Designing an antibody Fv against an actinomycete carrier domain

The target is a carrier domain-containing protein from Actinomycetes.

Target sequence: MSGIPDHRDEVLQQLTEYIRREIIREADAGGAVELTPDSPLLEWGILNSLNTVRLLAFLRDEWSAVVPPVHITGRHFRDLNSITDLVLSLPRS

Starting Fv, with each chain numbered sequentially: VH: QVQLQESGGDLVKPGGSLRLSCAASGFTFDEDAYNWVRQAPGKGLEWLSSISGLSLLINYADSVKGRFTISRDNAKNSLYLQMNSLRAEDTAVYYCARDDPEISEYGAMVYWGQGTLVTVSS VL: QSALTQPPSASGSPGQSVTISCTGTSSDFGGFGYVSWYQQHPGKAPKLMIYEVSKRPSGVPDRFSGSKSGNTASLTVSGLQAEDEADYFCSSLTDNLEWVFGGGTKLTVL

The two are predicted to dock like this:
């Protein structure tokens, strides 16, 4: 188990890879939607109530990053940039 | 001023159902996290359920899982607790409570309603 | 529900200090180890007194203070006054994003 990566680019990159692999499941899809840091994950239905739980478990299990319910909001979970900024705002243990 | 008002507490028989409401005013409802907490007569506080902004995360205590359902109606600024299969041990004052990220960045129950009494008795 | 452990009662005379403990597991306190404290007078809703271990909301007197060492959190009430007679509950967000409360401590001002 590692903590939150120190650099924003690494956090963003690992979150992007997780979303593509585990949420979108690009290996199973014929034509992947282009995913950028500003792609609106909630609006496009990429994140929803079912798979947000999986993302939260990833943050907890891989980075020891616990997101309190008060921060589980549409604004913070709108896109990869917002999720990255949220993760970087969490206290390091 | 932030205000929370619970309603819907009543006397019901075991096995019955009841829906509690919590009306919120004085703030934007959509993004806030809410909790239901109960207190049996002469007893301590027991957390029951949380709902995050846009209902993205919903959690329940084991004691109520499968029997109680939390929900929100953002258009009405209202939080609900649907209680089914009620038991005598569900007799309590039920509170709604709201976090405030401007006060606690990592969560705390900052605003509380006055409570509504539910009595489950034969 | 896993409960944080508090003494059931505590007491002190006016002007004295009293400390109420709150003990749990690392999982009970979650990844941040944060604890909050609530005061409840009879027939009233709980009121937040301390959050994030040691911080006070606006309007809470500075004679209320909090601390934590390892898995034991403490609420200290100094300069006890009659109105401090109440029930006190600690609370934490667990690793599973569930809230837990301590069993409560009845503080009596003698």
């Amino acid at each position: 188990m590692s903590g939150i990566p120190d650099h924003r680019d690494e956090v963003l990159q690992q979150l992007t890879e997780y979303i593509r692999r585990e949420i979108i499941r690009e290996a199973d899809a014929g034509g992947a939607v282009e995913l950028t840091p500003d792609s609106p994950l909630l609006e496009w239905g990429i994140l929803n109530s079912l798979n947000t739980v999986r993302l939260l478990a990833f943050l907890r299990d891989e980075w020891s990053a616990v997101v309190p319910p008060v921060h589980i909001t549409g604004r913070h979970f709108r896109d990869l940039n917002s999720i990255t900024d949220l993760v970087l705002s969490l206290p390091r243990s | 001023q932030v205000q929370l008002q619970e309603s819907g507490g009543d006397l019901v028989k075991p096995g019955g159902s009841l829906r509690l409401s919590c009306a919120a005013s004085g703030f934007t409802f959509d993004e806030d996290a809410y909790n239901w907490v109960r207190q049996a007569p002469g007893k301590g506080l027991e957390w029951l359920s949380s709902i995050s902004g846009l209902s993205l995360l919903i959690n329940y205590a084991d004691s109520v899982k499968g029997r109680f359902t939390i929900s929100r109606d953002n258009a009405k600024n209202s939080l609900y607790l649907q209680m089914n299969s009620l038991r005598a041990e569900d007799t309590a004052v039920y509170y709604c409570a709201r976090d405030d990220p401007e006060i606690s960045e990592y969560g705390a129950m900052v605003y509380w309603g006055q409570g509504t009494l539910v009595t489950v008795s034969s | 529900q896993s409960a944080l452990t508090q003494p059931p009662s505590a007491s002190g005379s006016p002007g004295q200090s009293v400390t109420i403990s709150c003990t749990g597991t690392s999982s009970d306190f979650g990844g941040f180890g944060y604890v909050s404290w609530y005061q409840q007078h009879p027939g009233k809703a709980p009121k937040l007194m301390i959050y994030e271990v040691s911080k006070r909301p606006s309007g809470v007197p500075d004679r209320f203070s909090g601390s934590k060492s390892g898995n034991t959190a403490s609420l200290t009430v100094s300069g006890l006054q009659a109105e401090d007679e109440a029930d006190y509950f600690c609370s934490s967000l667990t690793d599973n994003l569930e809230w837990v409360f301590g069993g409560g401590t009845k503080l009596t001002v003698l």

All the structures and binding outcomes here come from a model, and none has been measured.

What happens when the first trial makes the heavy-chain substitution E31Y in CDR-H1? Result: predicted affinity falls sharply. The glutamate forms a hydrogen bond with the backbone of target G74, whereas the tyrosine variant cannot be placed on the target with confidence. A bulky ring is probably a poor stand-in for a flexible carboxylate that can accept a bond from the backbone. The starting design remains the running best.

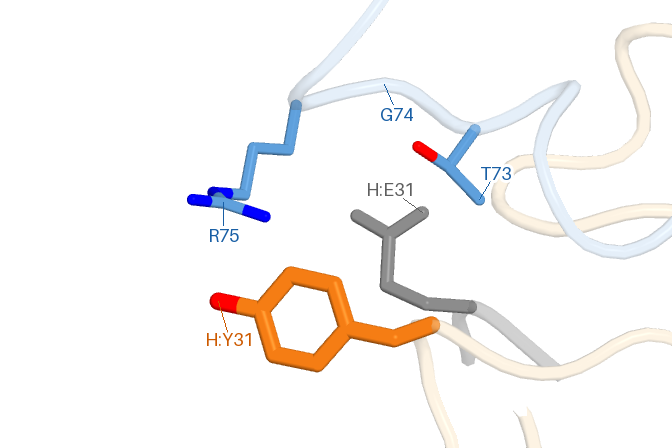
Heavy-chain E31Y beside target T73, G74 and R75, with the old side chain in gray, the new one in orange and target residues in blue. Throughout, dashed lines are the polar contacts of just the one model drawn; only those that persist from model to model count as bonds in the text.

How does heavy-chain L56H, in CDR-H2, fare? Result: the variant is less likely to bind, by the model. The leucine rests against target L42, I72 and T73, and with histidine the binding pose becomes uncertain. A flat, polar ring may match this largely nonpolar patch less well than leucine does. Leucine stays.

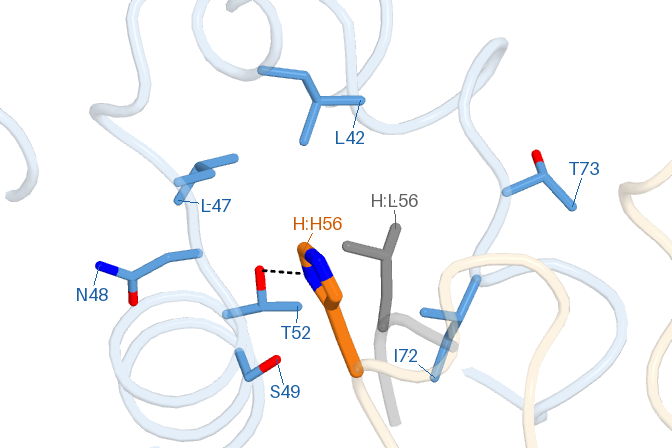
Heavy-chain L56H, with target L42, T52, I72 and T73 among the surrounding residues.

What does removing a CDR-H2 side chain with heavy-chain L54G do? Result: the ranking is about the same. The leucine touches target G74, while glycine makes no lasting contact and heavy-chain L56 picks up target F77. Either the G74 contact is worth little or the new one makes up for it. The substitution is not adopted.

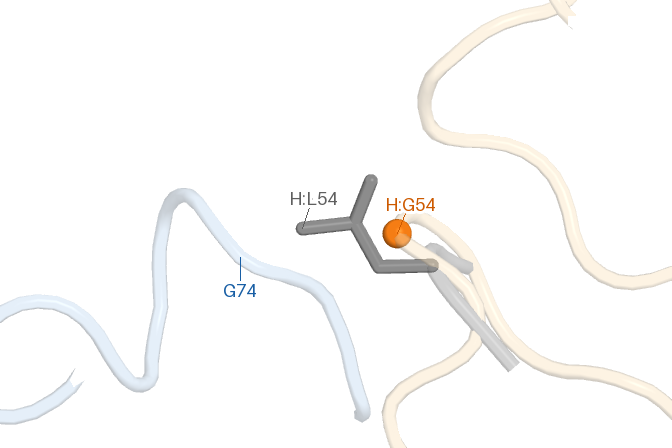
Heavy-chain L54G next to target G74.

And if CDR-H3 gains a side chain through heavy-chain G107M? Result: the modelled interface deteriorates. The glycine only grazes target V70, and the methionine variant has no reliable pose. There may be too little room for a long side chain, or the loop may need glycine's backbone freedom. Glycine is retained.

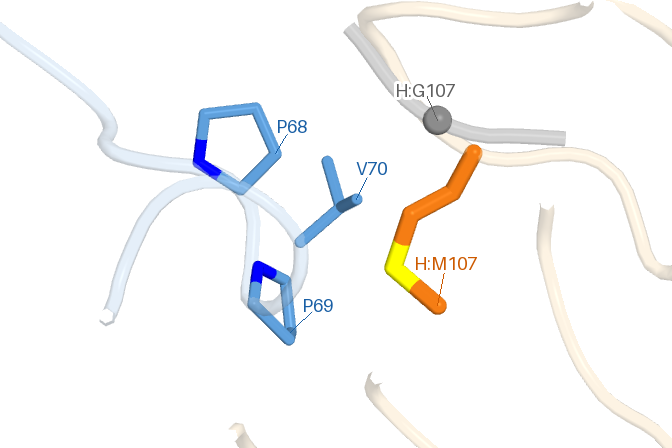
Heavy-chain G107M near target P68, P69 and V70.

What follows from heavy-chain Y106K, one residue earlier in that loop? Result: the design ranks worse. Tyrosine lies against target P68 and P91, but with lysine the model cannot settle on a complex. Proline rings offer nonpolar surface and nothing to balance a positive charge, which plausibly counts against lysine. The running best is unchanged.

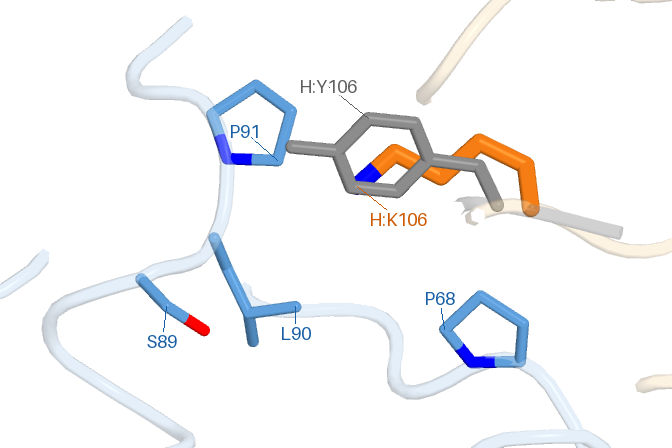
Heavy-chain Y106K with target P68, S89, L90 and P91.

Does light-chain G31A, in CDR-L1, change the picture? Result: predicted affinity holds roughly level. The glycine hardly reaches target V66, and alanine's methyl group makes a proper contact with it. However, light-chain F32 loses its own contact with that valine, so the gain looks like a trade between neighbors. Alanine is not carried forward.

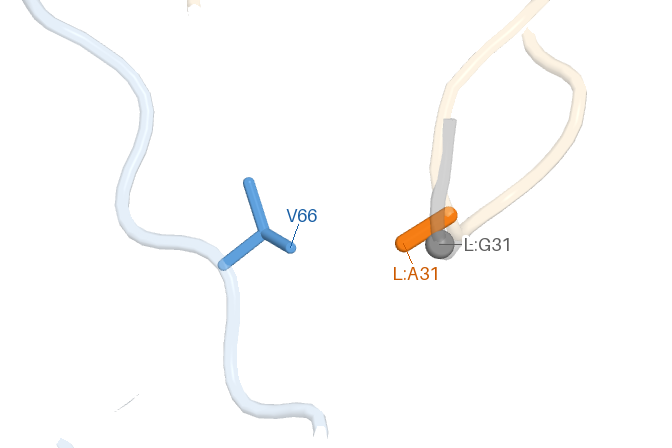
Light-chain G31A beside target V66.

What is the effect of light-chain L93P in CDR-L3? Result: binding becomes less likely, by the model. Leucine sits against target P68 and P69, and the proline variant yields no dependable placement. Proline has a shorter reach and restricts the backbone, so it could disturb both the packing and the loop's shape. The starting design is still the running best.

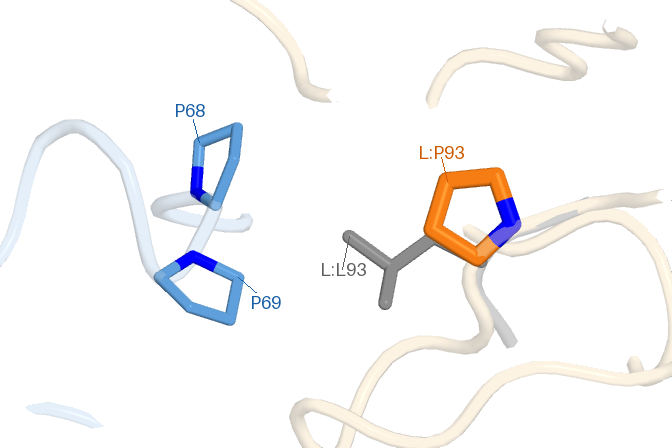
Light-chain L93P laid onto the earlier design's pose, with target P68 and P69.

How does the model respond to heavy-chain L57Y in CDR-H2? Result: predicted affinity rises substantially. Leucine contacts target L56 and I72, and tyrosine keeps both while extending to target V53. The broad ring probably covers this hydrophobic face of the helix more fully.

Contacts also shift elsewhere. Light-chain D95 gains target V66 and light-chain L97 gains target P69. Meanwhile, heavy-chain L56 loses target I72, heavy-chain Y106 loses target P68, and light-chain L93 loses target P69. The benefit may therefore include a resettling of the whole Fv. This variant becomes the running best.

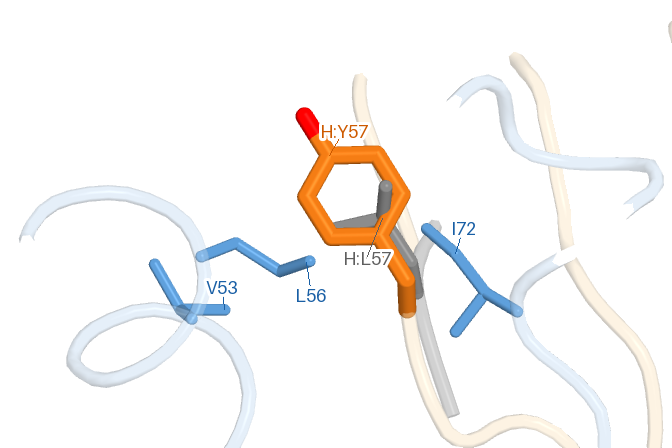
Heavy-chain L57Y with target V53, L56 and I72.

What does the same substitution do next door, as heavy-chain L56Y? Result: the design ranks far worse. In the running best this leucine touches target L42 and T73, and tyrosine leaves the model unsure how the proteins meet. Together with the histidine trial, this suggests a site poorly shaped for rings, even though the adjacent position favors one. Leucine is kept.

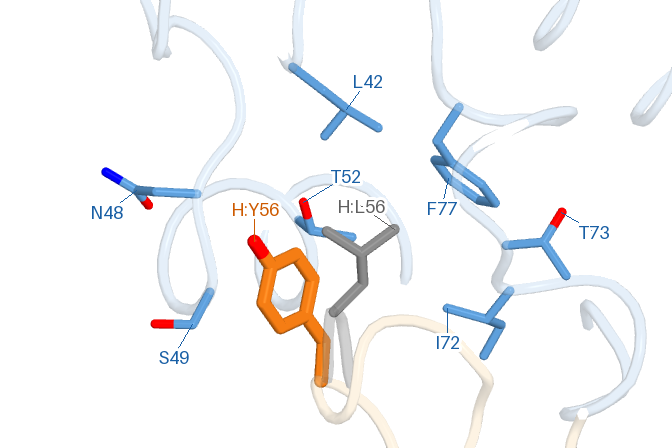
Heavy-chain L56Y among target residues including L42, I72, T73 and F77.

What about heavy-chain G53Y, also in CDR-H2? Result: the modelled interface deteriorates badly. The glycine's backbone forms a hydrogen bond directly with the backbone of target I72, and no trustworthy pose emerges with tyrosine. Such a bond brings the main chains close together, probably leaving no space for a large side chain. The substitution is discarded.

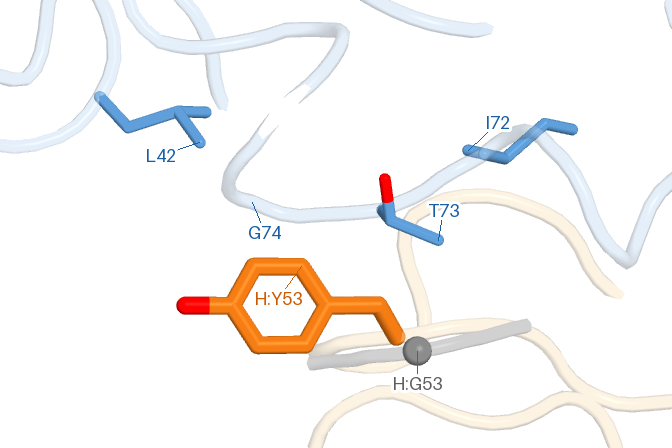
Heavy-chain G53Y near target L42, I72, T73 and G74.

How does leucine's isomer compare, in heavy-chain L56I? Result: predicted affinity falls. Leucine's contacts with target L42 and T73 give way to isoleucine's with target T52, I72 and T73. The contacts alone do not clearly explain the drop. Since isoleucine branches closer to the backbone and misses L42, leucine's particular shape may matter as much as its hydrophobicity. The running best stands.

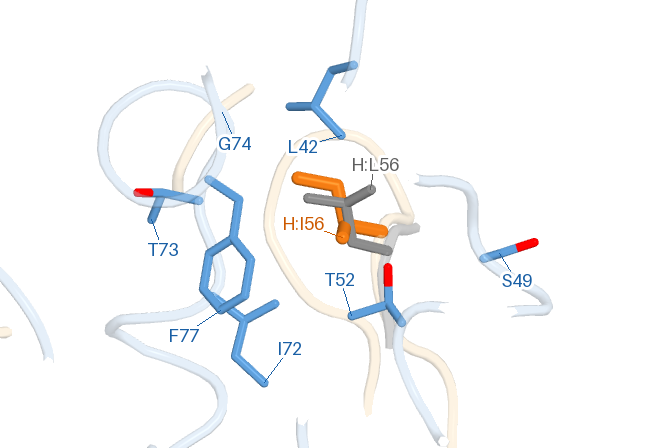
Heavy-chain L56I, with target L42, T52, I72 and T73 among the residues drawn.

Where does heavy-chain Y106M, back in CDR-H3, leave the design? Result: it is more likely to bind, by the model. Tyrosine at this stage touches only target P91, whereas methionine reaches target P68 as well. Heavy-chain L56 also regains target I72, although light-chain F32 loses target V66. Methionine is flexible like lysine but uncharged, which may let it mold itself to the prolines without the cost of burying a charge. It joins heavy-chain Y57 in the running best.

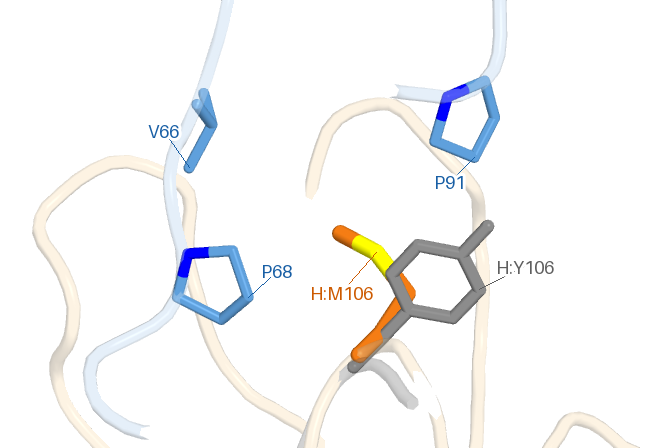
Heavy-chain Y106M with target V66, P68 and P91.

What happens with heavy-chain S52E in CDR-H2? Result: predicted affinity falls steeply. Serine nestles against target I72 and hydrogen-bonds to its backbone, while the glutamate variant has no well-defined pose. Glutamate is longer and charged, and it cannot normally donate a hydrogen bond as serine can, so it likely suits this close approach poorly. Serine remains.

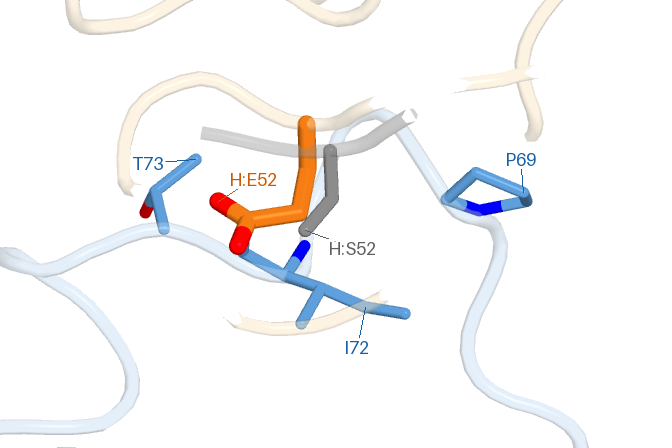
Heavy-chain S52E beside target P69, I72 and T73.

What difference does an added hydroxyl make in light-chain F32Y, in CDR-L1? Result: the modelled interface improves. Phenylalanine now contacts only target P91. Tyrosine keeps that contact, leans on target V66 and forms a hydrogen bond with the V66 backbone. The ring seems to supply the packing while the hydroxyl adds a polar anchor. The running best takes on this substitution.

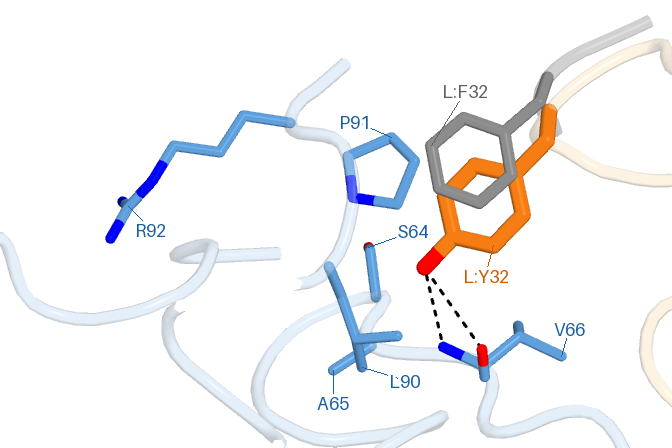
Light-chain F32Y with target V66, P91 and nearby residues.

And if that position has a hydroxyl without the ring, as in light-chain Y32S? Result: the variant ranks worse. Serine holds no consistent contact with the target, giving up the hydrogen bond to target V66 and the packing against V66 and P91. Heavy-chain Y57 gains target P69, but this does not compensate. The ring is apparently needed to fill the space and carry the hydroxyl far enough, so tyrosine stays.

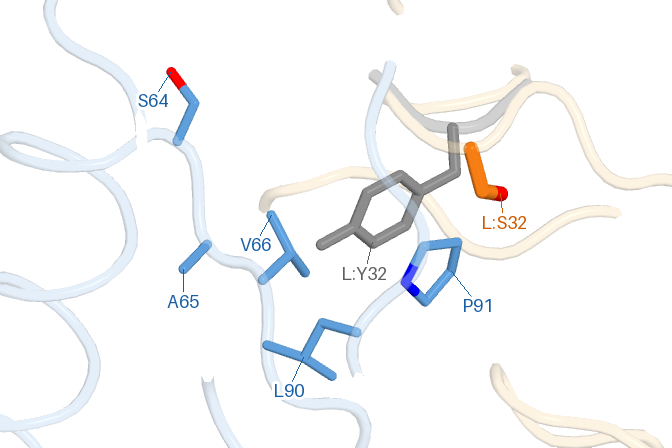
Light-chain Y32S with target S64, A65, V66, L90 and P91.

How does light-chain D95W, in CDR-L3, turn out? Result: the design is about as likely to bind as before, by the model. Aspartate touches target V66, and tryptophan spreads across target R60, S64 and V66, while light-chain L97 loses target P69. That loss may cancel the gain, or the extra surface may simply contribute little. The running best keeps aspartate.

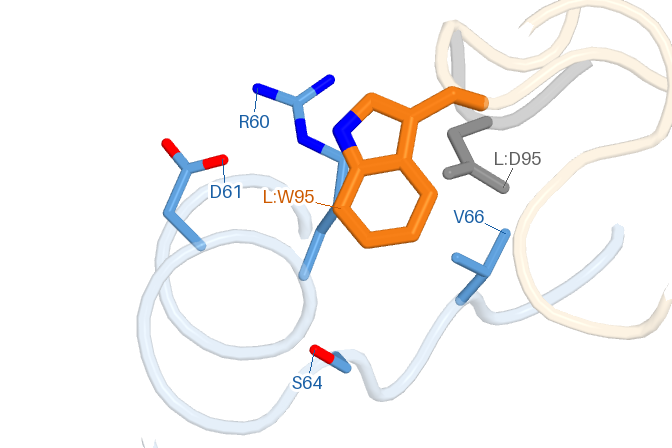
Light-chain D95W near target R60, D61, S64 and V66.

What does the neighboring light-chain substitution N96S bring? Result: predicted affinity scarcely moves. Asparagine hydrogen-bonds to target R60, which the shorter serine only brushes. The bond appears dispensable, perhaps because water can satisfy these polar groups nearly as well. Asparagine is left in place.

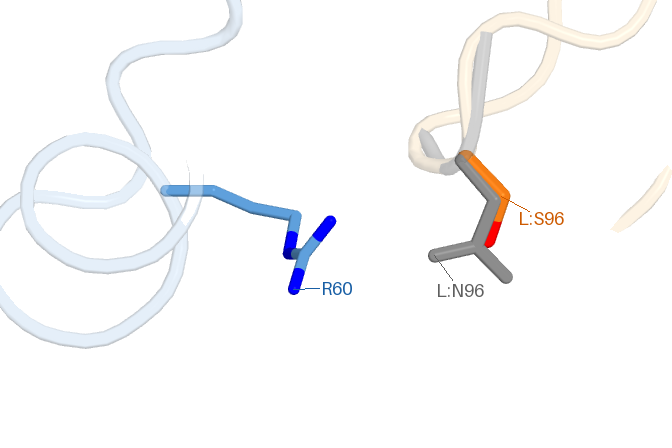
Light-chain N96S beside target R60.

What happens when CDR-H2 loses a hydroxyl through heavy-chain Y57F? Result: the design ranks much as before. Tyrosine contacts target V53, L56 and I72, and phenylalanine keeps L56 and I72 while exchanging V53 for P69. This points to the aromatic ring as the useful feature, with neither the hydroxyl nor the V53 contact being essential. Tyrosine is retained.

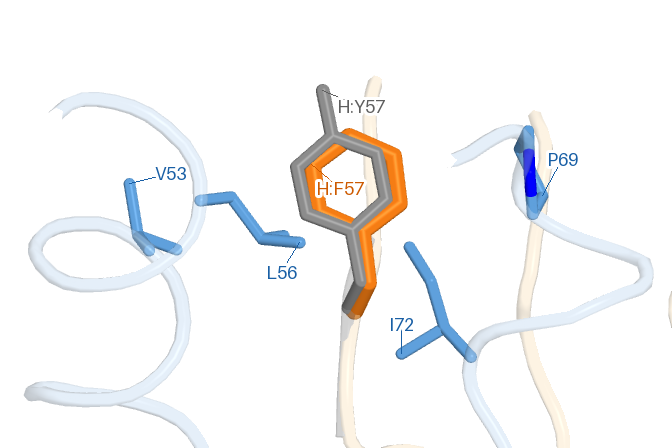
Heavy-chain Y57F with target V53, L56, P69 and I72.

The best design overall carries heavy-chain L57Y, heavy-chain Y106M and light-chain F32Y. It ranks far better than the starting design, and its interface is predicted with confidence.

Final sequence: VH: QVQLQESGGDLVKPGGSLRLSCAASGFTFDEDAYNWVRQAPGKGLEWLSSISGLSLYINYADSVKGRFTISRDNAKNSLYLQMNSLRAEDTAVYYCARDDPEISEMGAMVYWGQGTLVTVSS VL: QSALTQPPSASGSPGQSVTISCTGTSSDFGGYGYVSWYQQHPGKAPKLMIYEVSKRPSGVPDRFSGSKSGNTASLTVSGLQAEDEADYFCSSLTDNLEWVFGGGTKLTVL

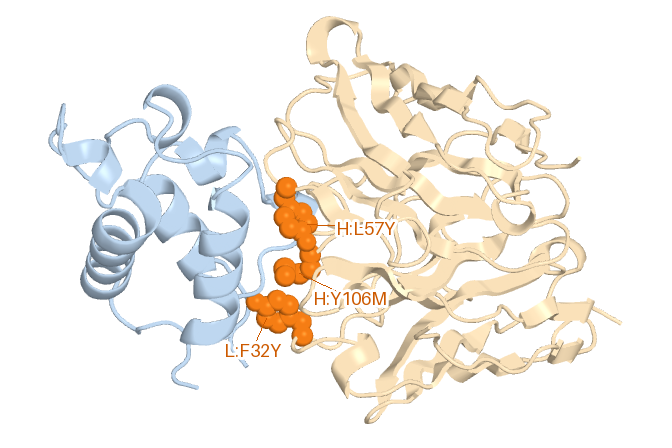
The whole final complex, with the target in pale blue, the binder in pale orange and the side chains that differ from the start as orange spheres.

For this target, the predictions favor a binder that combines hydrogen bonds to the backbone with well-fitted nonpolar packing. Along target I72 to R75, they favor small heavy-chain S52 and G53 against I72, and heavy-chain E31 bonding to the backbone of G74 and R75. Beside these, heavy-chain position 56 does best with leucine against target L42 and I72, while heavy-chain position 57 prefers an aromatic ring, tyrosine or phenylalanine, over target L56 and I72.

On the proline-rich surface, they favor flexible, uncharged methionine at heavy-chain 106, which meets target P68, L90 and P91 in the final model, along with leucine at light-chain 93 against target P68. Tyrosine at light-chain 32 both packs on target V66 and P91 and bonds to the V66 backbone. Heavy-chain A33, D99 and P101 cover target V70, and the backbone of heavy-chain E105 bonds to target H71, though no trial tests these positions.

The predictions disfavor added bulk at heavy-chain 31, 53 and 107, long charged side chains at heavy-chain 52 and 106, and rings or isoleucine at heavy-chain 56. They also count against proline at light-chain 93 and serine at light-chain 32. The substitutions tried at heavy-chain 54 and light-chain 31, 95 and 96 make little difference, so a contact gained or lost does not by itself mean a change in predicted affinity.